Mutating a nanobody against a Bradyrhizobium DUF1488 protein

The target was a DUF1488 domain-containing protein from Bradyrhizobium: MTLTSGRFISHEYDRMIVRFSMHDGAREVPCAISTSAMDYLERGPQVRPEQREAQFTRLRDRIEARAASKYRATEFEGTPPGIVLRGIDFRP

The starting nanobody, numbered sequentially rather than by an antibody scheme, was: EVQLVESGGGLVKPGGSLRLSCAASGFTLSNALTAWFRQAPGKEREFVSAILFSGSTNYADSVKGRFTISRDNAKNSLYLQMNSLRAEDTAVYYCAAIELGGRRLAKTYWGQGTLVTVSS

This is the structural model for those sequences.
């Protein structure tokens, strides 16, 4: 496995994302997942903003596995470049 | 100024080989994630191969066993050895470098591309 776990960084309410990190050796790889993607992965009552870190933690293995797959395919986007996960990334 | 310049493309018969080169200037390739992408006419650009930040290599399934990525840090150059070429490998091949962190803004750099045509 090339990419290893990092940490939850923040829930950015205005951008509707959760930011987190992963690592390739000593290099930190910036990552994000949309809150709508997390809600797709975890069906249930509406998640409040203060609950987003707990939601991320429950979904961490699935989120990080998908981020690692995009990283291996060099699917970076944004400025600055990073790995961004949306609902489409988890649909069959 | 950062530049990536691809070379080595051309016309080759199925089963043949080509070696692509990508010379970098304005930054050090070993500090970046470096990759080859390709774009066939009428199709979206697709991933071919990368050397990740750790130095590990990765390949698209369609090219595994036939293509080999390498980097020469002394020449600041990235290479793609392509063997057992097939018609479906016909595309413009692009070199890319992804720099994360540091004093400069993190950025993705692209070369201009080099055309590979595999035809009977």
């Amino acid at each position: 496995m090339t990419l290893t776990s990092g940490r939850f960084i923040s829930h950015e309410y205005d951008r509707m994302i959760v930011r987190f990190s992963m690592h390739d050796g000593a290099r930190e790889v910036p990552c994000a997942i949309s809150t709508s993607a997390m809600d797709y992965l975890e069906r249930g009552p509406q998640v409040r903003p203060e609950q987003r870190e707990a939601q991320f933690t429950r979904l961490r293995d699935r989120i990080e596995a998908r981020a690692a797959s995009k990283y291996r395919a060099t699917e970076f986007e944004g400025t600055p470049p990073g790995i961004v996960l949306r609902g489409i990334d988890f649909r069959p | 100024e950062v530049q990536l310049v691809e070379s080595g493309g051309g016309l080759v018969k199925p089963g043949g080989s080509l070696r692509l080169s990508c010379a970098a200037s304005g930054f050090t390739l070993s500090n970046a994630l470096t990759a080859w992408f390709r774009q066939a006419p009428g199709k979206e650009r697709e991933f071919v191969s990368a050397i990740l930040f750790s130095g590990s290599t990765n390949y698209a399934d369609s090219v595994k066993g036939r293509f080999t990525i390498s980097r020469d840090n002394a020449k600041n150059s990235l290479y793609l050895q392509m063997n057992s070429l097939r018609a479906e490998d016909t595309a413009v091949y692009y070199c890319a470098a992804i720099e994360l962190g540091g004093r400069r803004l993190a950025k993705t750099y692209w070369g201009q591309g080099t055309l590979v045509t595999v035809s009977s």

All the structures and binding outcomes here came from computation, and none was measured.

Step 1 was N58P/T108E. Asn58 in CDR2 lay against target Arg72 and hydrogen-bonded to its backbone, while Thr108 in CDR3 only grazed target Pro81. In this binder, the pair was predicted to reduce binding sharply. No reliable bound structure emerged. Proline cannot donate a hydrogen bond, so losing the link to Arg72 was a plausible cause, though the new glutamate may have contributed.

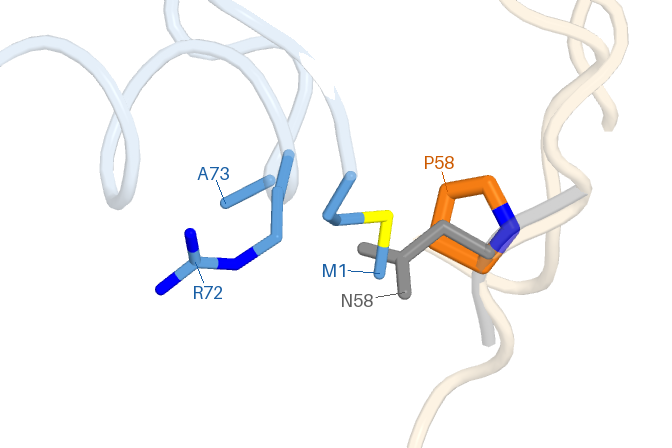
N58P near target Met1, Arg72 and Ala73, with the old side chain gray, the new one orange and target residues blue. Here and below, any dashes link polar atoms that lie close in one sampled model; only those that persist from model to model count as bonds in the text.

Step 2 tried A35Y/N58E on the starting design. Ala35 in CDR1 touched target Thr74, and Asn58 held the backbone of target Arg72. With these installed, the nanobody was expected to be a far inferior binder, and its placement was uncertain. Tyrosine may have been too large for the space alanine occupied, and a charged glutamate side chain has no hydrogen to offer a backbone carbonyl.

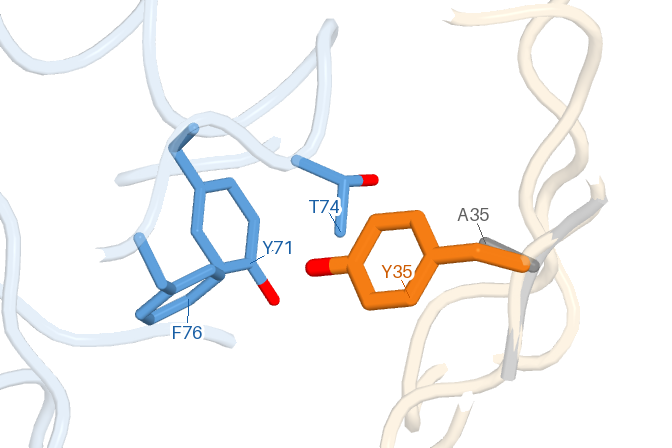
A35Y overlaid on the earlier pose, with target Tyr71, Thr74 and Phe76.

Step 3, L52Y/F53I, changed neighbors in CDR2. Leu52 contacted target Thr2 and Tyr71. Phe53 rested against target Asp24, Arg27 and Tyr71, with backbone hydrogen bonds to Asp24 and Tyr71. The variant's predicted affinity came out far behind the baseline, still the starting design. Without a dependable complex, I could not separate the added bulk and hydroxyl at 52 from the lost ring at 53.

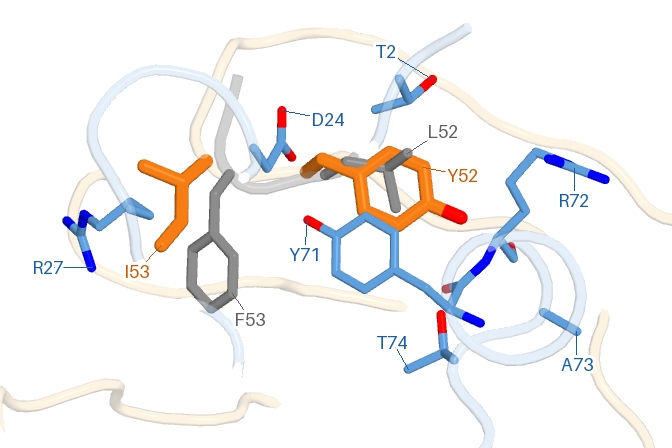
L52Y/F53I overlaid on the earlier pose, with target Asp24, Arg27, Tyr71 and Arg72.

Step 4 was L33P/F53M. Leu33 in CDR1 nestled among target Tyr71, Thr74 and Phe76, and binder Phe53 also reached Tyr71. Modelled affinity was greatly diminished versus the baseline, with no clear binding mode. Proline could have distorted CDR1, while flexible methionine may have been a poor substitute for a flat ring.

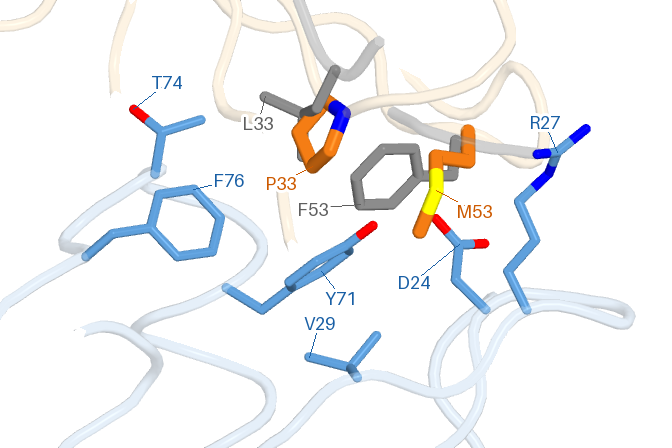
L33P/F53M with target Asp24, Arg27, Tyr71, Thr74 and Phe76.

Step 5 was L52F/A106G. Leu52 touched target Thr2 and Tyr71, and Ala106 in CDR3 brushed target Pro80 and Pro81. Here the mutations were predicted to boost binding, and both entered the baseline. Phe52 kept the leucine's partners and added target Arg72, while Gly106 stayed peripheral. Binder Leu100 gained target Val29, although binder Phe37 lost target Thr74 and binder Phe53 lost both its packing and its hydrogen bond with target Tyr71. A broader ring against the target helix carrying Tyr71 and Arg72 probably helped, but glycine may also have let CDR3 settle differently.

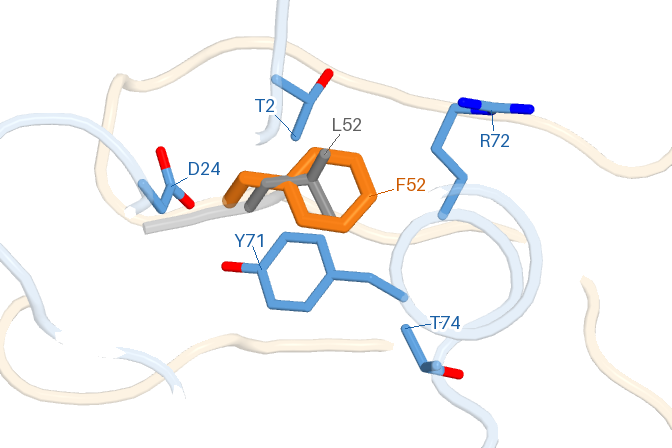
L52F with target Thr2, Tyr71, Arg72 and Thr74.

Step 6 was F52L/F53D/G101F. Phe52 lay on the target helix, Phe53 lay across target Asp24 and Arg27, and Gly101 in CDR3 just reached target Pro80. With all three installed, the nanobody was predicted to be a much poorer binder and could not be placed reliably. Both CDR2 rings were gone, and aspartate at 53 might have been repelled by target Asp24.

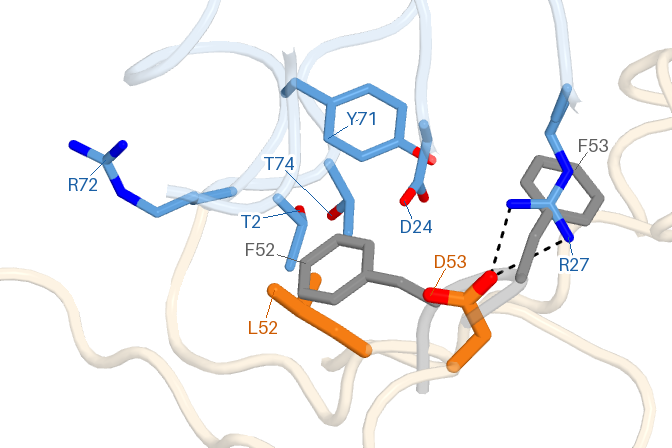
F52L/F53D with target Asp24, Arg27, Tyr71 and Arg72.

Step 7, I98P/E99I/G106R, fell entirely within CDR3. Ile98 leaned on target Phe76 and Pro81, whereas Glu99 and Gly106 only skimmed that target loop. Set against the baseline, computed affinity came out far behind. No trustworthy structure was available to explain it. My first suspect was proline, which would restrict the backbone and shrink a hydrophobic contact, but either of the other mutations could have mattered.

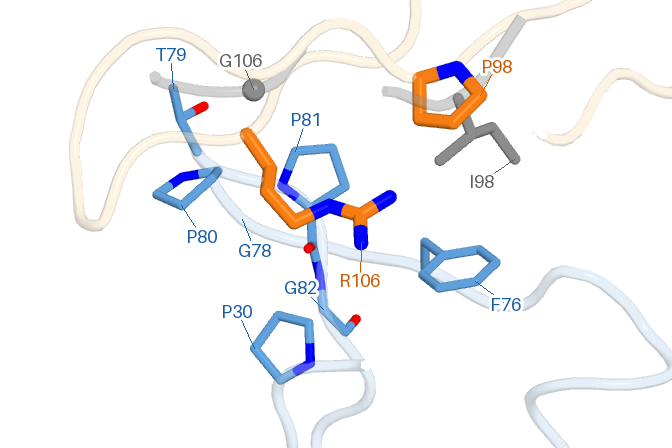
I98P/G106R overlaid on the earlier pose, with target Phe76, Thr79, Pro80 and Pro81.

Step 8 was L33T/F52L. Both old residues touched target Tyr71, with Leu33 also reaching target Thr74 and Phe76. Predicted affinity fell steeply from the baseline, and the binding mode was unresolved. A smaller, more polar residue at 33 together with a smaller one at 52 probably left too little hydrophobic surface around that tyrosine.

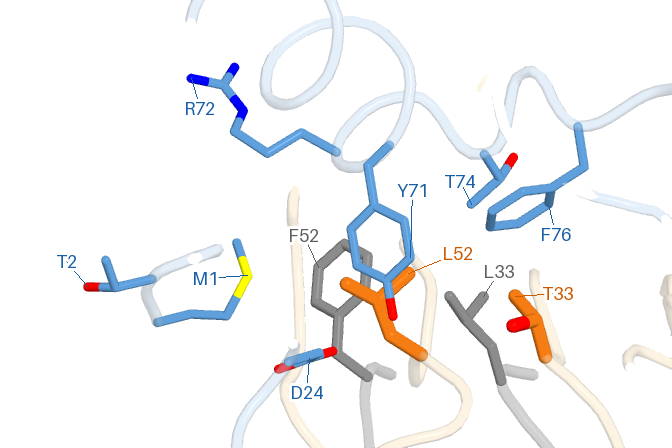
L33T/F52L with target Tyr71, Arg72, Thr74 and Phe76.

Step 9 was N31Y/F52I/F53S. Asn31 in CDR1 made a backbone hydrogen bond to target Arg27, while Phe52 covered target Tyr71 and Arg72, and Phe53 covered target Asp24 and Arg27. In this binder, the combination was expected to reduce binding greatly. It gave no convincing complex, possibly because isoleucine and serine could not replace the surface of two rings. The role of the tyrosine at 31 remained unknown.

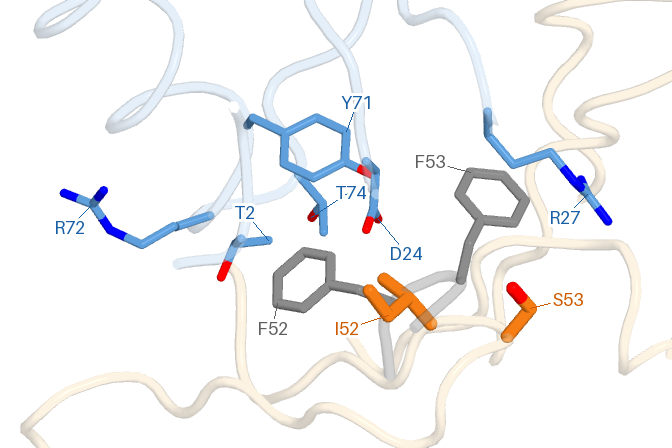
F52I/F53S overlaid on the earlier pose, with target Asp24, Arg27, Tyr71 and Arg72.

Step 10, F52L/F53Y/I98F, changed the same two CDR2 rings along with Ile98, which contacted target Phe76 and Pro81. With these installed, the nanobody was predicted to be an inferior binder, though the drop was less severe than the earlier ones. Its position on the target was uncertain. Leucine at 52 may have given up the contact with target Arg72, but this step could not judge the mutations individually.

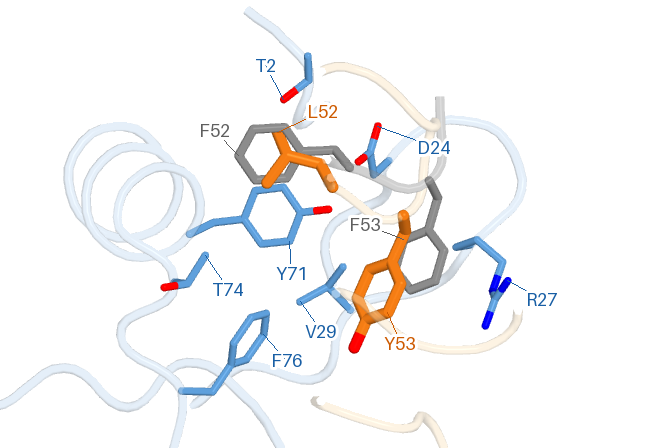
F52L/F53Y with target Thr2, Asp24, Arg27 and Tyr71.

Step 11 was S56T/I98F. Ser56 in CDR2 had only a glancing contact with target Thr2, and Ile98 sat against target Phe76 and Pro81. The variant's predicted affinity came out ahead, and both mutations joined the baseline. Thr56 remained marginal, and Phe98 had the same partners as the isoleucine. An aromatic ring could have fitted the target's phenylalanine and proline more fully, although the contacts alone did not explain the gain or exclude a part for Thr56.

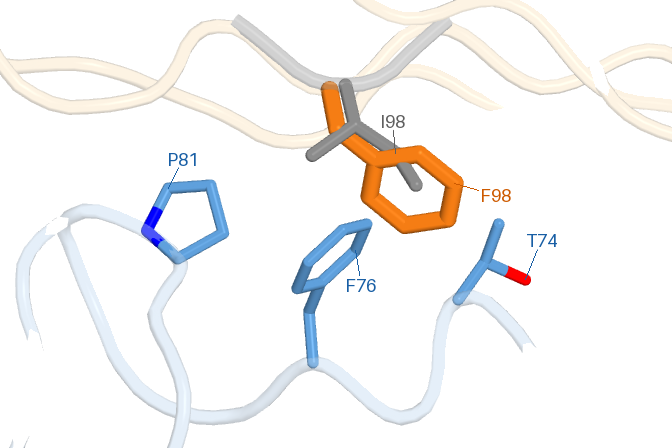
I98F with target Thr74, Phe76 and Pro81.

Step 12 was F53Y/F98T. Phe53 met target Asp24 and Arg27, and Phe98 met target Phe76 and Pro81. Computed affinity was heavily diminished versus the baseline, and no well-defined complex formed in the model. Tyrosine preserved the ring at 53, so the likelier cause was putting small, polar threonine against a hydrophobic patch.

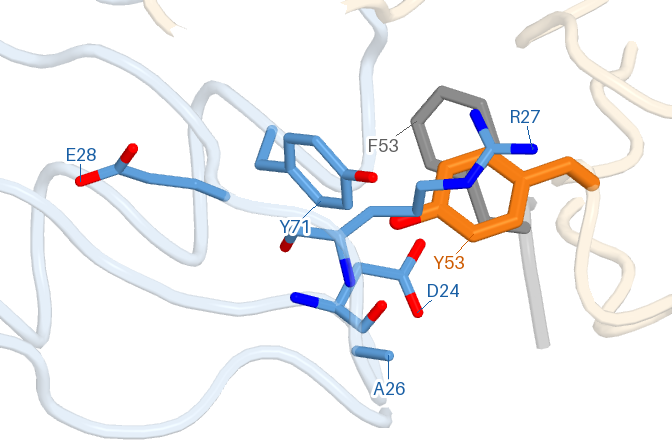
F53Y overlaid on the earlier pose, with target Asp24, Arg27 and Tyr71.

Step 13 was F52L/E99L. In this baseline Phe52 contacted target Tyr71 and Arg72, while Glu99 lay at the fringe of target Pro80 and Pro81. The pair was predicted to reduce binding sharply. This time the complex could be read: Leu52 touched target Thr2 and Tyr71 but not Arg72, which binder Asn58 now leaned against, and Leu99 hardly reached target Pro81. That supported a preference for phenylalanine at 52. Still, the contact changes were modest for such a loss, and removing the glutamate may have affected CDR3 itself.

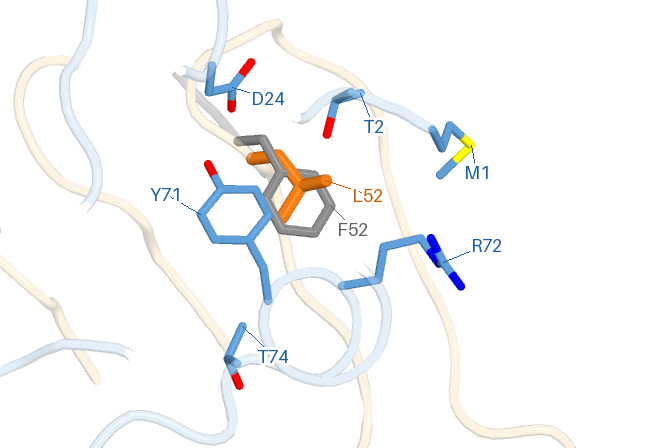
F52L with target Thr2, Tyr71, Arg72 and Thr74.

Step 14 was S30T/F53L. Ser30 in CDR1 grazed target Arg27, while Phe53 lay against both Arg27 and target Asp24. With these installed, the nanobody was expected to be a far weaker binder, and it had no dependable placement. Since S30T was a mild change at the edge, I inferred that position 53 probably needed a ring and that hydrophobicity alone was not enough.

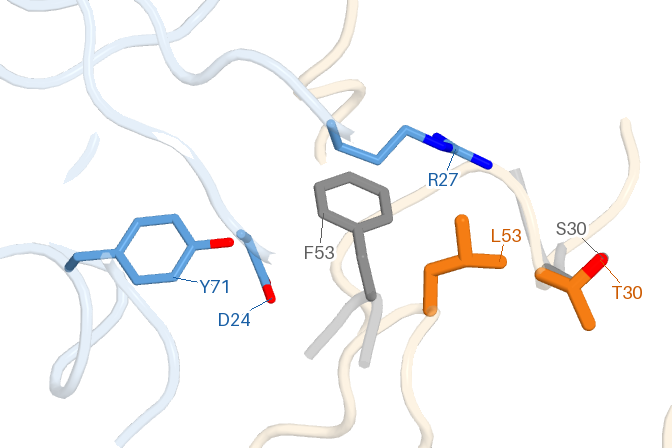
S30T/F53L overlaid on the earlier pose, with target Asp24, Arg27 and Tyr71.

Step 15 was L33Y/F53Q. Leu33 contacted target Tyr71 and Phe76, and Phe53 still covered target Asp24 and Arg27. Modelled affinity came out far behind the baseline, without a credible bound arrangement. Tyrosine may have crowded the two target rings, and glutamine, despite its ability to hydrogen-bond with charged residues, lacked an aromatic face.

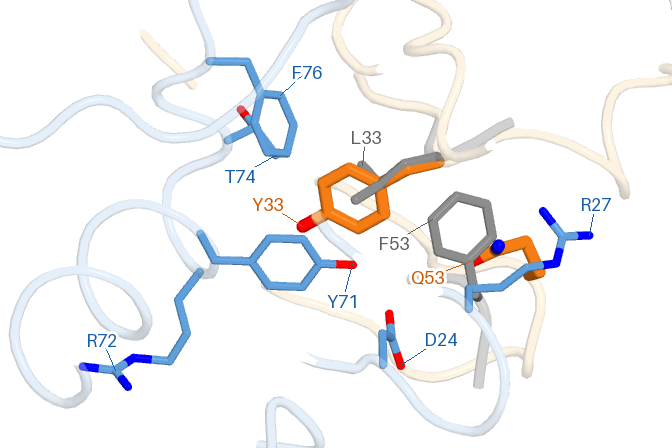
L33Y/F53Q overlaid on the earlier pose, with target Asp24, Arg27, Tyr71 and Phe76.

Step 16 was L33R/F52Y. Leu33 and Phe52 shared target Tyr71, and also touched target Phe76 and Arg72, respectively. Predicted affinity was greatly diminished, and the binding mode was again unclear. Arginine would have brought a long, charged side chain into a hydrophobic spot. Tyrosine at 52 had now appeared in two losses, but each time beside another suspect mutation.

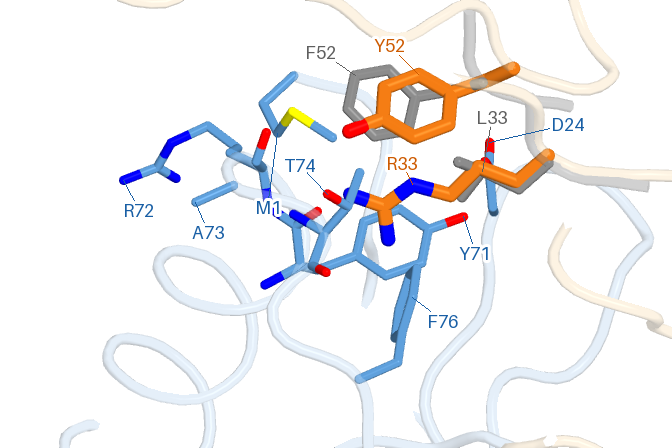
L33R/F52Y overlaid on the earlier pose, with target Tyr71, Arg72, Thr74 and Phe76.

Step 17 was L33I/F53Y/T56S. Leu33 sat against target Tyr71 and Phe76, Phe53 against target Asp24 and Arg27, and Thr56 just reached target Thr2. In this binder, the trio was predicted to boost binding, and all three were carried forward. Ile33 and Tyr53 kept those packing partners, though the backbone hydrogen bond to Asp24 disappeared. The restored Ser56 made no consistent contact, and binder Phe52 gained target Thr74. Isoleucine preserved size and hydrophobicity, while tyrosine kept the ring and added a hydroxyl that may have suited its charged neighbors. Which mutation mattered most remained open.

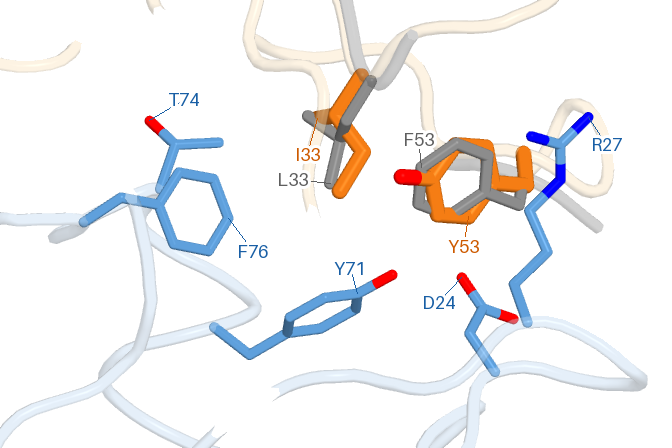
L33I/F53Y with target Asp24, Arg27, Tyr71, Thr74 and Phe76.

Step 18 was N58W/F98V. Asn58 still hydrogen-bonded to the backbone of target Arg72, and Phe98 now rested on target Thr74 and Phe76. With the pair installed, the nanobody was predicted to be a far inferior binder, with no settled position on the target. Bulky tryptophan probably could not reproduce the asparagine's hydrogen bond, and valine may have left a gap beside Phe76.

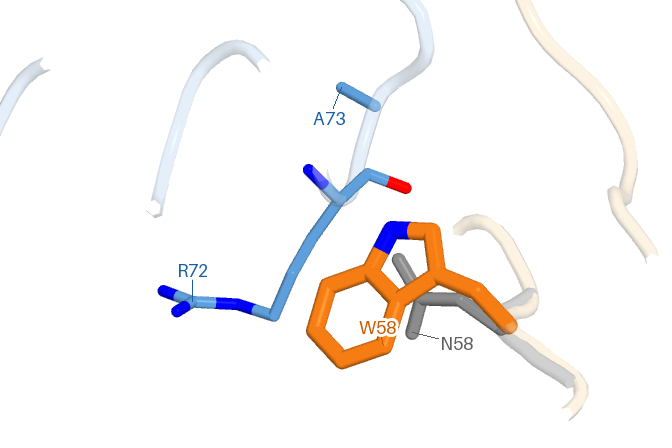
N58W overlaid on the earlier pose, with target Arg72 and Ala73.

Step 19 was G101S/G102V in CDR3. Gly101 lightly touched target Pro30, and Gly102 had no lasting contact. The variant's predicted affinity came out ahead of the baseline, and both mutations were kept. Ser101 remained marginal, but Val102 fitted against target Ile9, Glu28 and Pro30 and made a backbone hydrogen bond to target Arg19. Binder Leu100 shifted from target Val29 to Pro30, and binder Arg104 came close to the like charges of target Arg15 and Arg19. The new foothold on the target's strands probably outweighed that repulsion, and replacing two glycines may also have stiffened the loop.

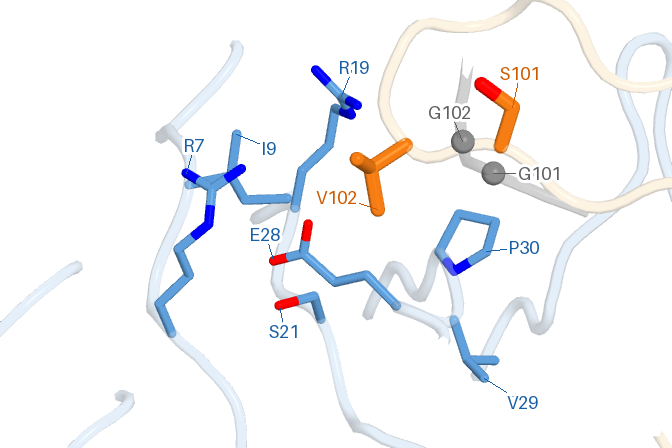
G101S/G102V, with the old binder overlaid on the new pose, beside target Ile9, Arg19, Glu28 and Pro30.

The best design overall was the one from step 19, carrying L33I/L52F/F53Y/I98F/G101S/G102V/A106G. It was predicted to bind far better than the start, with a confidently modelled interface. Its sequence was: EVQLVESGGGLVKPGGSLRLSCAASGFTLSNAITAWFRQAPGKEREFVSAIFYSGSTNYADSVKGRFTISRDNAKNSLYLQMNSLRAEDTAVYYCAAFELSVRRLGKTYWGQGTLVTVSS

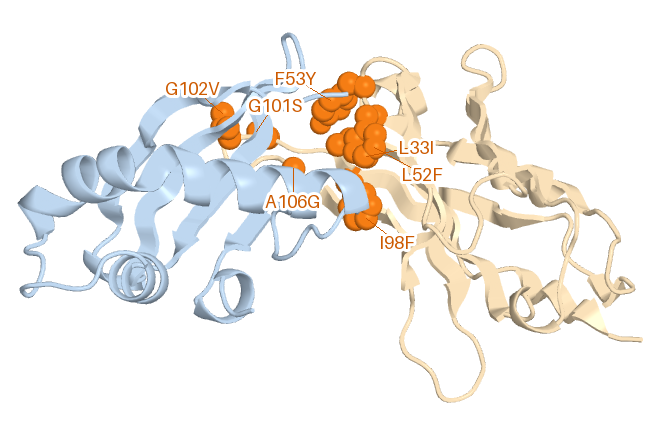
The whole final complex, with the target pale blue, the binder pale orange and side chains that differ from the start as orange spheres.

Taken together, the predictions favored close hydrophobic coverage of target Tyr71 and Phe76. On the binder, that meant a medium aliphatic residue at 33 (isoleucine or leucine), phenylalanine at 52 against the helix, and phenylalanine at 98 against Phe76. Two binder residues that were never mutated completed this surface: framework Phe47 on target Ala73 and Thr74, and Leu100 on target Pro30, Phe76 and Pro81.

Around that core, the predictions favored tyrosine or phenylalanine at binder position 53 over target Asp24 and Arg27, asparagine at 58 to bond with the backbone of target Arg72, and valine at 102 to reach target Ile9 and Pro30. Binder Arg104 finished in a salt bridge with target Glu12 but near target Arg15 and Arg19, so its net value was untested.

The variants that the predictions disfavored had lost a ring at 52 or 53, replaced Asn58, put a polar, charged or bulky residue at 33, shrunk the side chain at 98, or placed proline at a contact. Every step changed several residues, so these preferences were inferred from combinations, and F53Y and I98F each appeared in a predicted loss before being kept. The favored route against this target was to preserve the chemical character of the core contacts, enlarge 52 and 98 to phenylalanine, and add contact from CDR3 onto the neighboring strands.